# Reshaping a nanobody's interface with a VapC family toxin

The surface this nanobody covers is a patch of helices and loops, with exposed hydrophobic side chains, several acidic ones and stretches of accessible backbone. It belongs to a VapC family toxin from a type II toxin-antitoxin system of Prosthecobacter sp., and the sequence may represent just one domain of that protein.

Target sequence: MKPYADTNFLTAFYSGGIHATQAERLIQQKATEGGGPIAVTFLTRMEVINSFQQQVYFTRNGVPGVHASPEAAMLEEALFLDDLRDGTFVHLMRIEDETLATVFEELVHRHTIKHGFRAYDSMHVASALILGCDTFWSFDTKARKLAELEGLKVN

Starting nanobody, the binder: QVQLVESGGGSVQAGGSLRLSCAASGYTDSIYVIAWFRQAPGKGDERVAVIRIISGLKNYADSVKGRFTISQDNAKNTVYLQMNSLKPEDTALYYCASLEPESEDGSELNWGQGTQVTVSS

The two are predicted to dock like this:
């Protein structure tokens, strides 16, 4: 299989929480199949880095169910960046702006009026399609729904 | 809750080997990352090696790639750092850290106290 992992999935993988074990097992299963590294787009890299600090902000502001220290957040970010530098598990991939915009706009015109998808849902699914992925990994139900409508398998 | 105890440090001559252990106790079932750090005299902390317990994924600092190997023994709740071809610049206090999930989102970070490694010329 060739999975695309959105920001939601990668954040769960790197920062823990109730989805961390499932994310780890999906990655382990992929490694057993001998597939190449998971592509991380420029947008996804920016979103994942931001998410670690957002969890600290949520913790400090009393959001239920979020427990992130600044030290844990910094380690999680460092591990993500180390993996990108190494390139065997995840690797940075660039998508041409015009290609992304074209596919994104097609998804919006097909689905958003009926289902109310957010731009980030459509950007990630467009990226998965452009990169030739057959599976879409996310714990976000809206993102998975859009992926299914476009014929991707989901976790 | 989780307690980490390092062992295996000591003095060796350059070119020698040591194996460090990071033994975890307490509520260890949820630990998903163990990382080794070192602090050399006059330097800041350096992350040396990382293992993800469930997936088995590993990562190393460039300064130790090919010389150090991280491994796990889940039956003993222990992570090892095999250090070969040691150099004087590897002299440092070595300590481990763990990440385990806290509730729905986020992680708790725990630290060990460290074990000294001294490599003489």
């Amino acid at each position: 299989m060739k999975p695309y992992a959105d920001t939601n999935f990668l954040t769960a993988f790197y920062s823990g929480g109730i989805h961390a074990t499932q994310a780890e097992r999906l990655i382990q299963q992929k490694a057993t199949e001998g597939g190449g590294p998971i592509a991380v787009t420029f947008l996804t890299r920016m979103e994942v880095i931001n998410s670690f600090q957002q969890q600290v902000y949520f913790t400090r502001n009393g959001v239920p169910g979020v427990h992130a220290s600044p030290e844990a957040a910094m380690l999680e970010e460092a591990l993500f960046l180390d993996d990108l530098r190494d390139g065997t598990f995840v690797h940075l991939m660039r998508i041409e702006d015009e290609t992304l915009a074209t596919v994104f706009e097609e998804l919006v015109h097909r689905h958003t009026i009926k289902h109310g998808f957010r731009a980030y849902d459509s950007m990630h699914v467009a990226s998965a399609l452009i990169l030739g992925c057959d599976t879409f990994w996310s714990f976000d139900t809206k993102a998975r729904k859009l992926a299914e409508l476009e014929g991707l398998k989901v976790n | 809750q989780v307690q980490l105890v390092e062992s295996g440090g000591g003095s060796v001559q350059a070119g020698g080997s040591l194996r460090l252990s990071c033994a975890a106790s307490g509520y260890t079932d949820s630990i998903y990352v163990i990382a080794w750090f070192r602090q050399a005299p006059g330097k800041g902390d350096e992350r040396v090696a990382v293992i993800r317990i469930i997936s088995g994924l590993k990562n190393y600092a460039d300064s130790v790639k090919g010389r150090f190997t991280i491994s796990q023994d889940n039956a003993k709740n222990t992570v090892y750092l095999q250090m070969n071809s040691l150099k004087p610049e590897d002299t440092a206090l070595y300590y481990c850290a763990s990440l385990e999930p806290e509730s729905e989102d986020g992680s708790e970070l725990n630290w060990g106290q460290g074990t000294q490694v001294t490599v003489s010329s």

All structures and binding effects here are computational predictions, with no experimental measurements behind them. Residues are numbered sequentially along each chain, not by an antibody scheme. Each variant is built on and compared with the reference, meaning the best design so far. Mutations are always in the binder.

## 1. L99I

L99I is predicted to hurt binding. In the reference, Leu99 of CDR3 rests against the target's helical residues Ala72 and Leu75. Isoleucine is equally hydrophobic but branches closer to the backbone, so it may fit this surface less well. The variant has no reliable modelled placement with which to check that idea. Leucine stays.

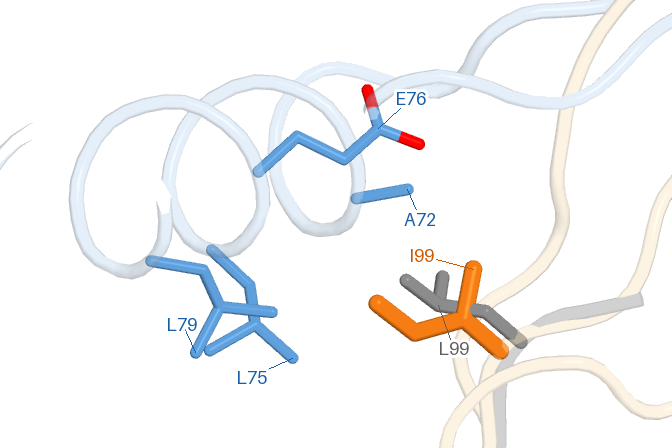
L99I beside target Ala72, Leu75, Glu76 and Leu79, with the old side chain gray, the new one orange and target residues blue. Only one of the repeated predictions is pictured each time, with dashes for its possible hydrogen bonds; the text counts only contacts that most of the models share.

## 2. S55N

The modelled interaction of the S55N variant loses a great deal of strength against the reference. Ser55 in CDR2 hydrogen-bonds to the target's Glu24. Asparagine can also donate hydrogen bonds, but its longer side chain may overshoot a partner that suits a short hydroxyl. Its contacts are uncertain, and serine is retained.

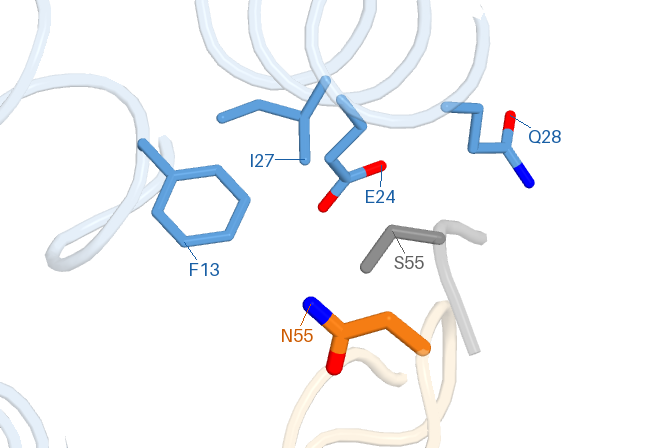
S55N with target Phe13, Glu24, Ile27 and Gln28.

## 3. R52M

If R52M is tested, it is expected to come out far behind the reference. Arg52 in CDR2 forms a salt bridge with target Glu24, hydrogen-bonds to the backbone of target Phe13 and lies against both residues. Methionine offers a long, flexible chain without the charge or the hydrogen-bond donors, which probably explains the loss, although no dependable complex emerges. Arginine remains.

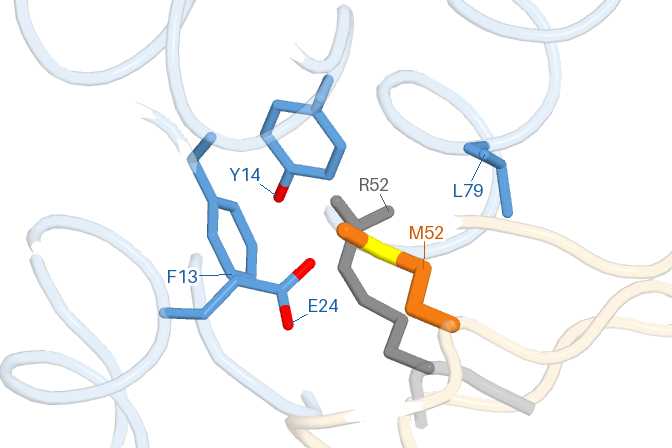
R52M with target Phe13, Tyr14, Glu24 and Leu79.

## 4. I54Y

Variant I54Y has much lower predicted affinity than the reference. Ile54 in CDR2 leans on the target's Thr21 and Glu24, while its backbone hydrogen-bonds to target Gln28. A tyrosine ring may be too bulky to sit against this helix, though the variant's position is too uncertain to show a clash. The mutation is dropped.

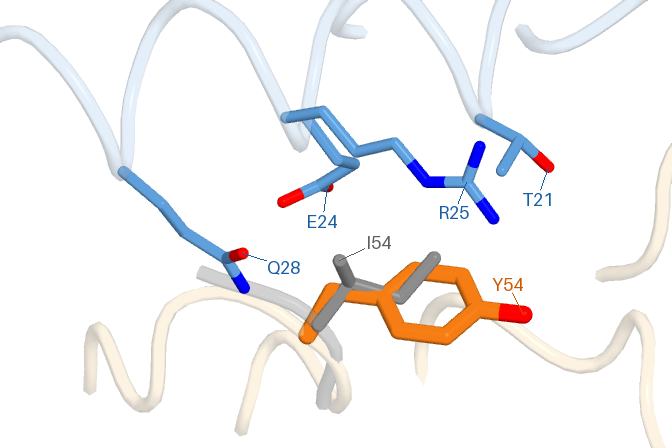
I54Y with target Thr21, Glu24, Arg25 and Gln28.

## 5. S107A

The computed outcome of S107A is flat for binding. Ser107 in CDR3 hydrogen-bonds to target Glu76 and the backbone of target Ser15, and pairs backbone to backbone with target His67. Alanine lacks the hydroxyl and only grazes these residues, while binder Ser103 gains contact with His67. The lost bonds may be worth little, since polar groups can also bond to water, or the new contact may compensate. Ser107 stays.

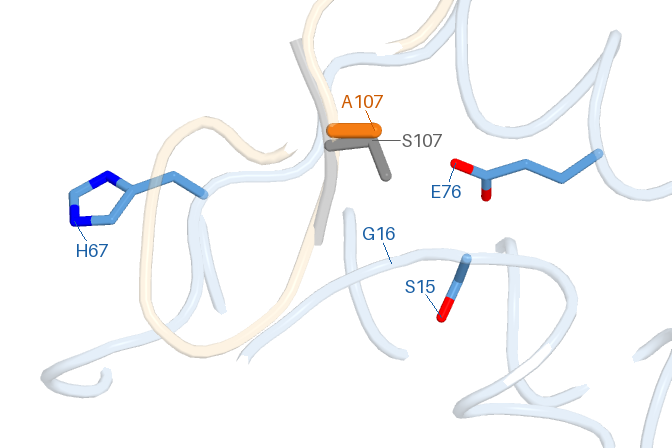
S107A with target Ser15, Gly16, His67 and Glu76.

## 6. I54R

Against the reference, the I54R variant loses on predicted affinity. Arginine might seem a natural partner for target Glu24, which Ile54 touches, but this variant yields no trustworthy arrangement. Tyrosine and arginine differ chemically yet both are larger than isoleucine, suggesting that the site prefers a compact side chain. Isoleucine is kept.

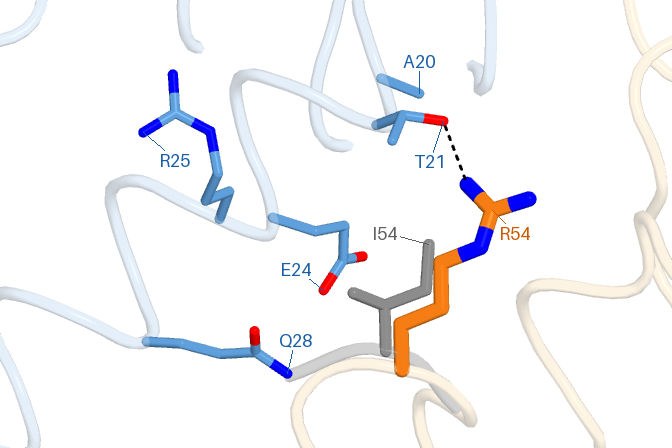
I54R with target Ala20, Thr21, Glu24, Arg25 and Gln28.

## 7. S103K

In the prediction, S103K neither helps nor hurts binding. Ser103 in CDR3 touches target Gly65 and hydrogen-bonds to its backbone, whereas lysine merely brushes target Ile18. Nearby, binder Glu104 loses its backbone bond to Gly65, and binder Glu108 gains a hydrogen bond to target His67. The loop appears to trade one contact for another, and the reference is unchanged.

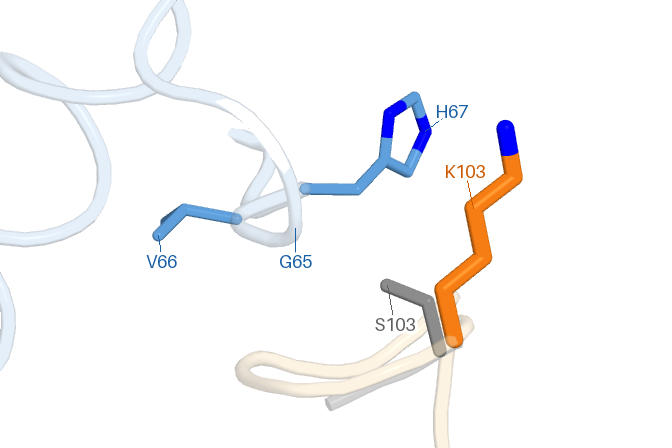
S103K with target Gly65, Val66 and His67.

## 8. V33N

The interaction computed for V33N is far weaker than that of the reference. Val33 in CDR1 meets target Leu79, as does binder Val50, forming a small hydrophobic cluster. Asparagine would bring a polar amide to a side chain that cannot hydrogen-bond with it. That is a plausible cause, but the variant cannot be placed with confidence. Valine stays.

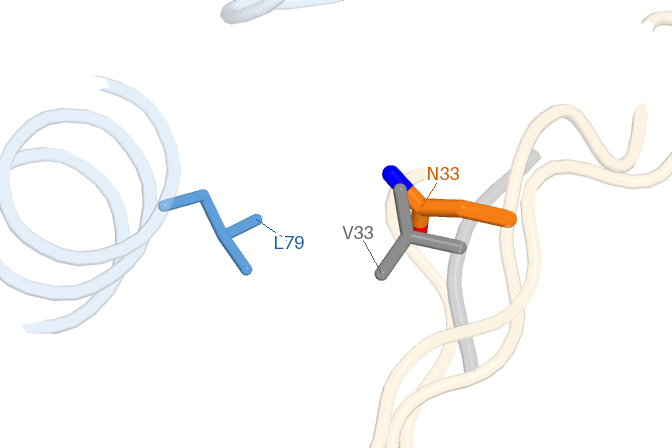
V33N with target Leu79.

## 9. Y32F

Y32F should, by prediction, come out ahead of the reference. Tyr32 in CDR1 touches target Gly16 and hydrogen-bonds to the backbone of target Ser15 and Gly16. Phenylalanine gives up those bonds and lays its ring against both residues.

CDR3 adjusts too. Binder Ser103 gains contact with target Val66 and His67, and binder Ser107 adds a backbone bond to target Ser69, while binder Pro101 leaves target Gly17. Removing the hydroxyl may let both loops settle more favorably. Y32F joins the reference.

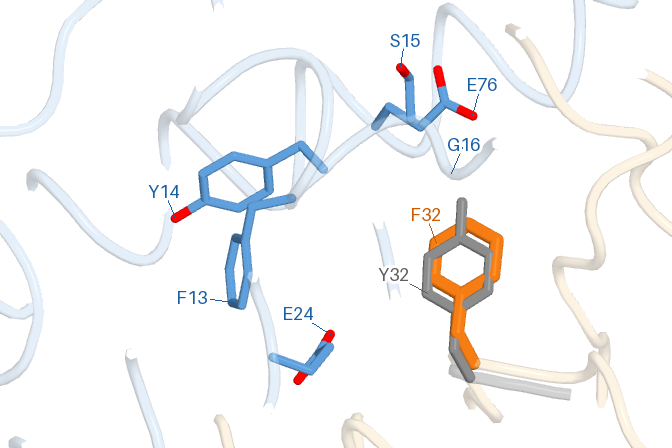
Y32F with target Phe13, Tyr14, Ser15, Gly16, Glu24 and Glu76.

## 10. R52Y+E108F

Variant R52Y+E108F shows lower predicted affinity than the reference. The nanobody adopts a different binding orientation, in which Tyr52 touches target Leu129 and hydrogen-bonds to the backbone of target Glu150, in place of arginine's partners Phe13 and Glu24. In CDR3, Glu108 hydrogen-bonds to target His67 in the reference, but Phe108 finds no consistent partner. Losing the salt bridge may drive the move, though the two mutations cannot be separated here. Neither is kept.

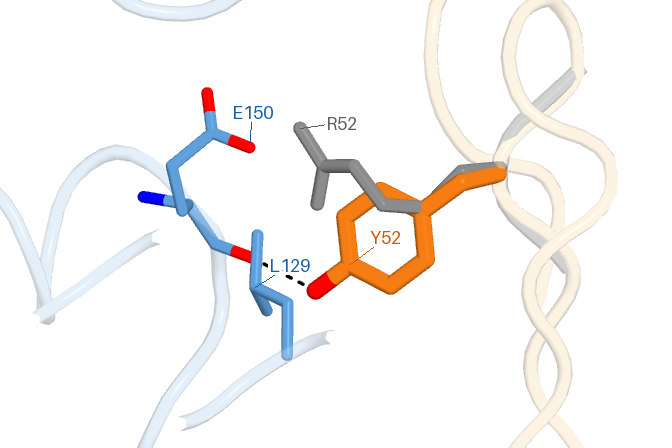
R52Y with target Leu129 and Glu150, the old binder superimposed on the new pose.

## 11. E102Q

Computed against the reference, E102Q is positive for binding. Both glutamate and glutamine at this CDR3 position rest against target His67, so the contacts do not explain the gain. Glutamine keeps the shape while removing a negative charge, which might help near an acidic target surface. The reference now carries Y32F+E102Q.

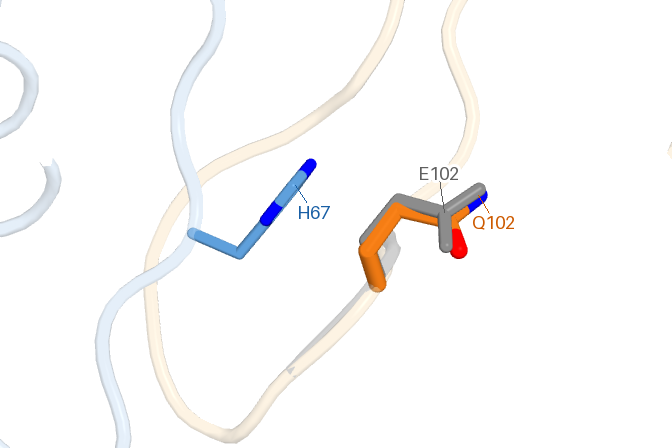
E102Q with target His67.

## 12. R52W

The R52W variant loses heavily to the reference on modelled affinity. Tryptophan lies against the target's Phe13, Tyr14, Glu24 and Phe89, but the salt bridge and the hydrogen bond to Phe13 disappear. Binder Phe32, Phe37 and Leu57 pick up contacts with target Tyr14, Leu75 and Phe13, respectively, while binder Val33 loses target Leu79. Broader nonpolar contact apparently cannot replace arginine's polar interactions, and Arg52 stays.

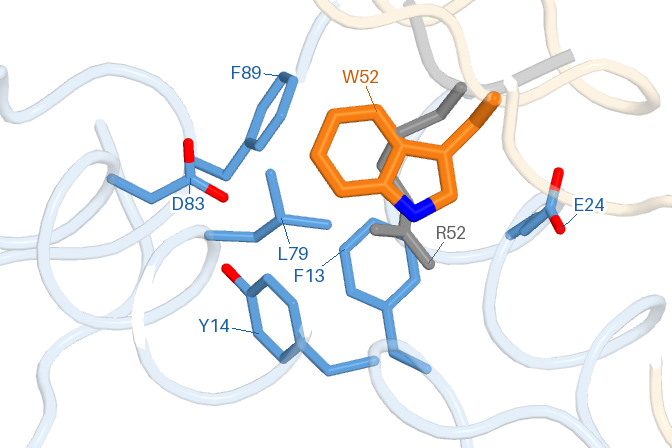
R52W with target Phe13, Tyr14, Glu24, Leu79, Asp83 and Phe89.

## 13. R52L

R52L is predicted to hurt binding severely. Leucine can supply neither the salt bridge to target Glu24 nor the side-chain hydrogen bond to target Phe13, and no convincing complex is obtained. Flexible, aromatic and branched replacements have now all fared poorly, which points to arginine's charged tip as the feature that matters. The reference keeps it.

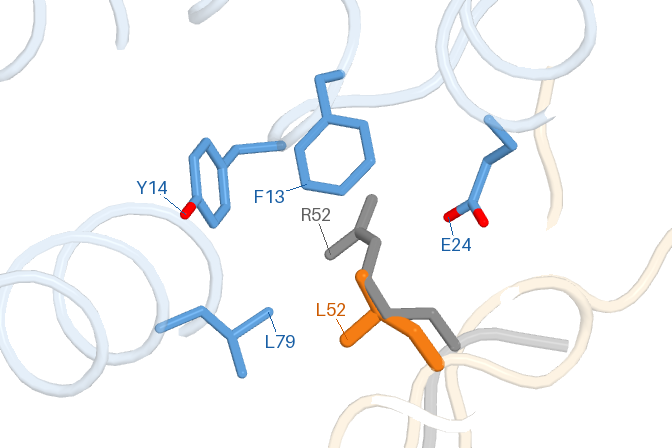
R52L with target Phe13, Tyr14, Glu24 and Leu79.

## 14. S103D

The S103D variant keeps roughly the computed binding strength of the reference. Aspartate still touches target Gly65 and Val66, but lacks serine's hydrogen bond to Gly65 and its contact with target His67. Since lysine is also tolerated here, neither that bond nor the charge at this position seems decisive. Serine is left in place.

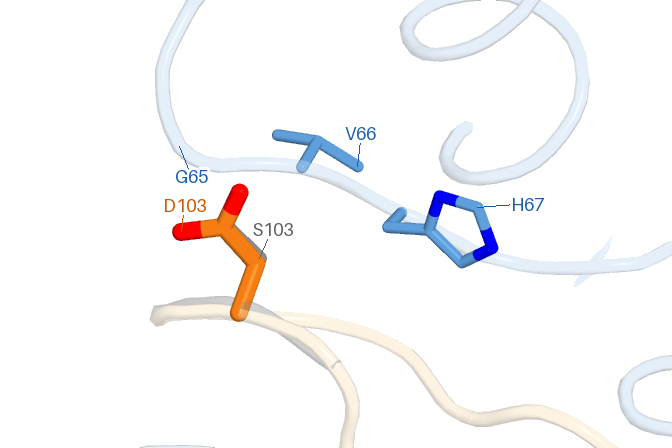
S103D with target Gly65, Val66 and His67.

## 15. V50I+N59H

If V50I+N59H is tested, the prediction puts it far behind the reference. Both positions lie in CDR2. Ile50 keeps valine's contact with target Leu79, but binder Val33 loses its own. His59 rests against target Asp82 and Asp86 and lacks the hydrogen bond that Asn59 makes to target Asp83. Crowding around Leu79, the missing bond or both could be responsible. The pair is discarded.

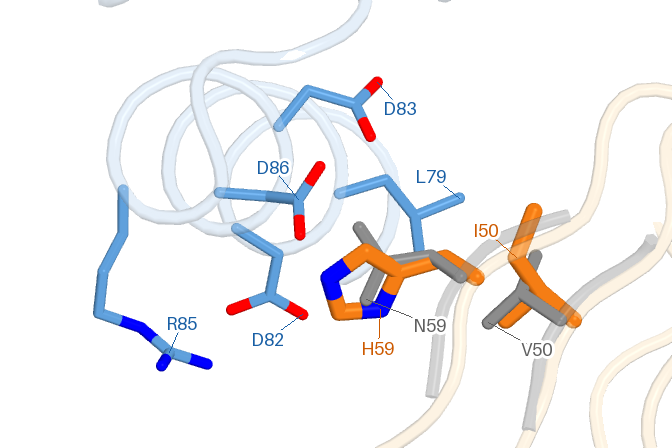
V50I+N59H with target Leu79, Asp82, Asp83, Arg85 and Asp86.

## 16. L109V

For variant L109V, predicted affinity is higher than for the reference. Leucine and valine at this CDR3 position both sit against the target's Glu71 and Ala72, so the contacts give no clear reason. The shorter, beta-branched valine may fit the helix more comfortably or steady the loop. L109V is carried forward alongside Y32F+E102Q.

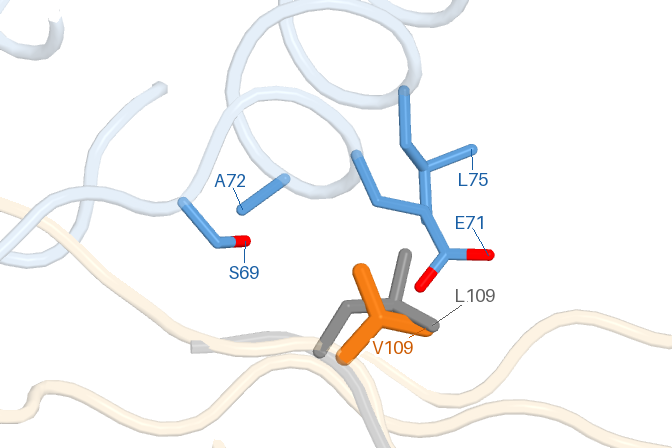
L109V with target Ser69, Glu71, Ala72 and Leu75.

## 17. S103G+D105A

The computed outcome of S103G+D105A is favorable for binding. Gly103 loses serine's hydrogen bond to target Gly65 and only skims target Gly17, Gly65 and His67. Ala105 preserves aspartate's backbone bonds to target Gly65 and His67 and its contact with target Val66, as those bonds need no particular side chain. Glycine may let the CDR3 loop relax, and alanine removes a negative charge, but neither is tried alone, so the credit belongs to the pair. Both are kept.

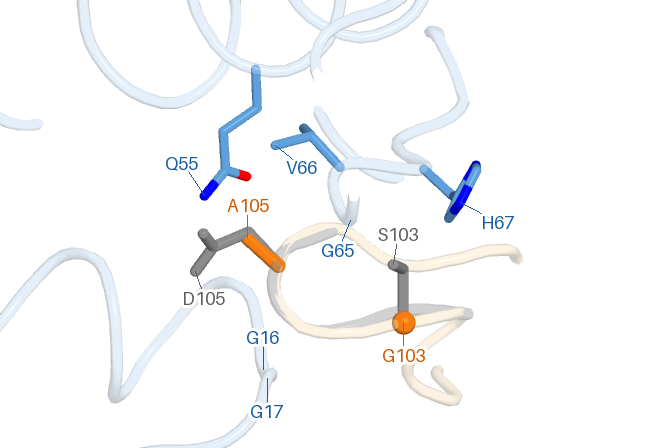
S103G+D105A with target Gly16, Gly17, Gln55, Gly65, Val66 and His67.

## The resulting design

The best design overall carries Y32F+E102Q+S103G+D105A+L109V. It is predicted to bind far better than the starting nanobody, with a confidently modelled interface.

Final sequence: QVQLVESGGGSVQAGGSLRLSCAASGYTDSIFVIAWFRQAPGKGDERVAVIRIISGLKNYADSVKGRFTISQDNAKNTVYLQMNSLKPEDTALYYCASLEPQGEAGSEVNWGQGTQVTVSS

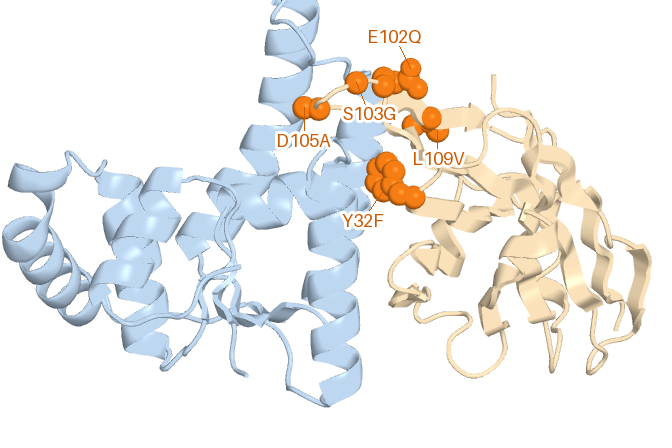
The whole final complex, with the target pale blue, the binder pale orange and side chains that differ from the start as orange spheres.

## What this target wants from a binder

The predictions favor a precise CDR2 arrangement around target Glu24: arginine at binder position 52 for the salt bridge and the bond to target Phe13, a small hydroxyl at 55 and a compact hydrophobic side chain at 54. Along the target's Ala72, Leu75 and Leu79, they favor closely fitted aliphatic residues, namely binder Val33, Val50, Leu99 and Val109. Binder Phe32 suits target Ser15 and Gly16 better than tyrosine does.

The target's acidic Asp82, Asp83 and Asp86 are met by binder Arg47, Asn59 and Lys65, respectively. The two framework salt bridges, from Arg47 and Lys65, persist in the final model but are never probed by mutation, and Asn59 and Val50 are changed only together.

CDR3 holds the target loop from Gly65 to Ser69 largely through backbone bonds from binder positions 104, 105 and 107, leaving more freedom for side chains. Here the predictions favor neutral Gln102 and the small Gly103 and Ala105 as a pair.

They argue against removing the charge at binder position 52, enlarging 54 or 55, making 33 polar or moving the branch point at 99. Additional contacts alone do not ensure better predicted binding, particularly when they come at the cost of the salt bridge to target Glu24.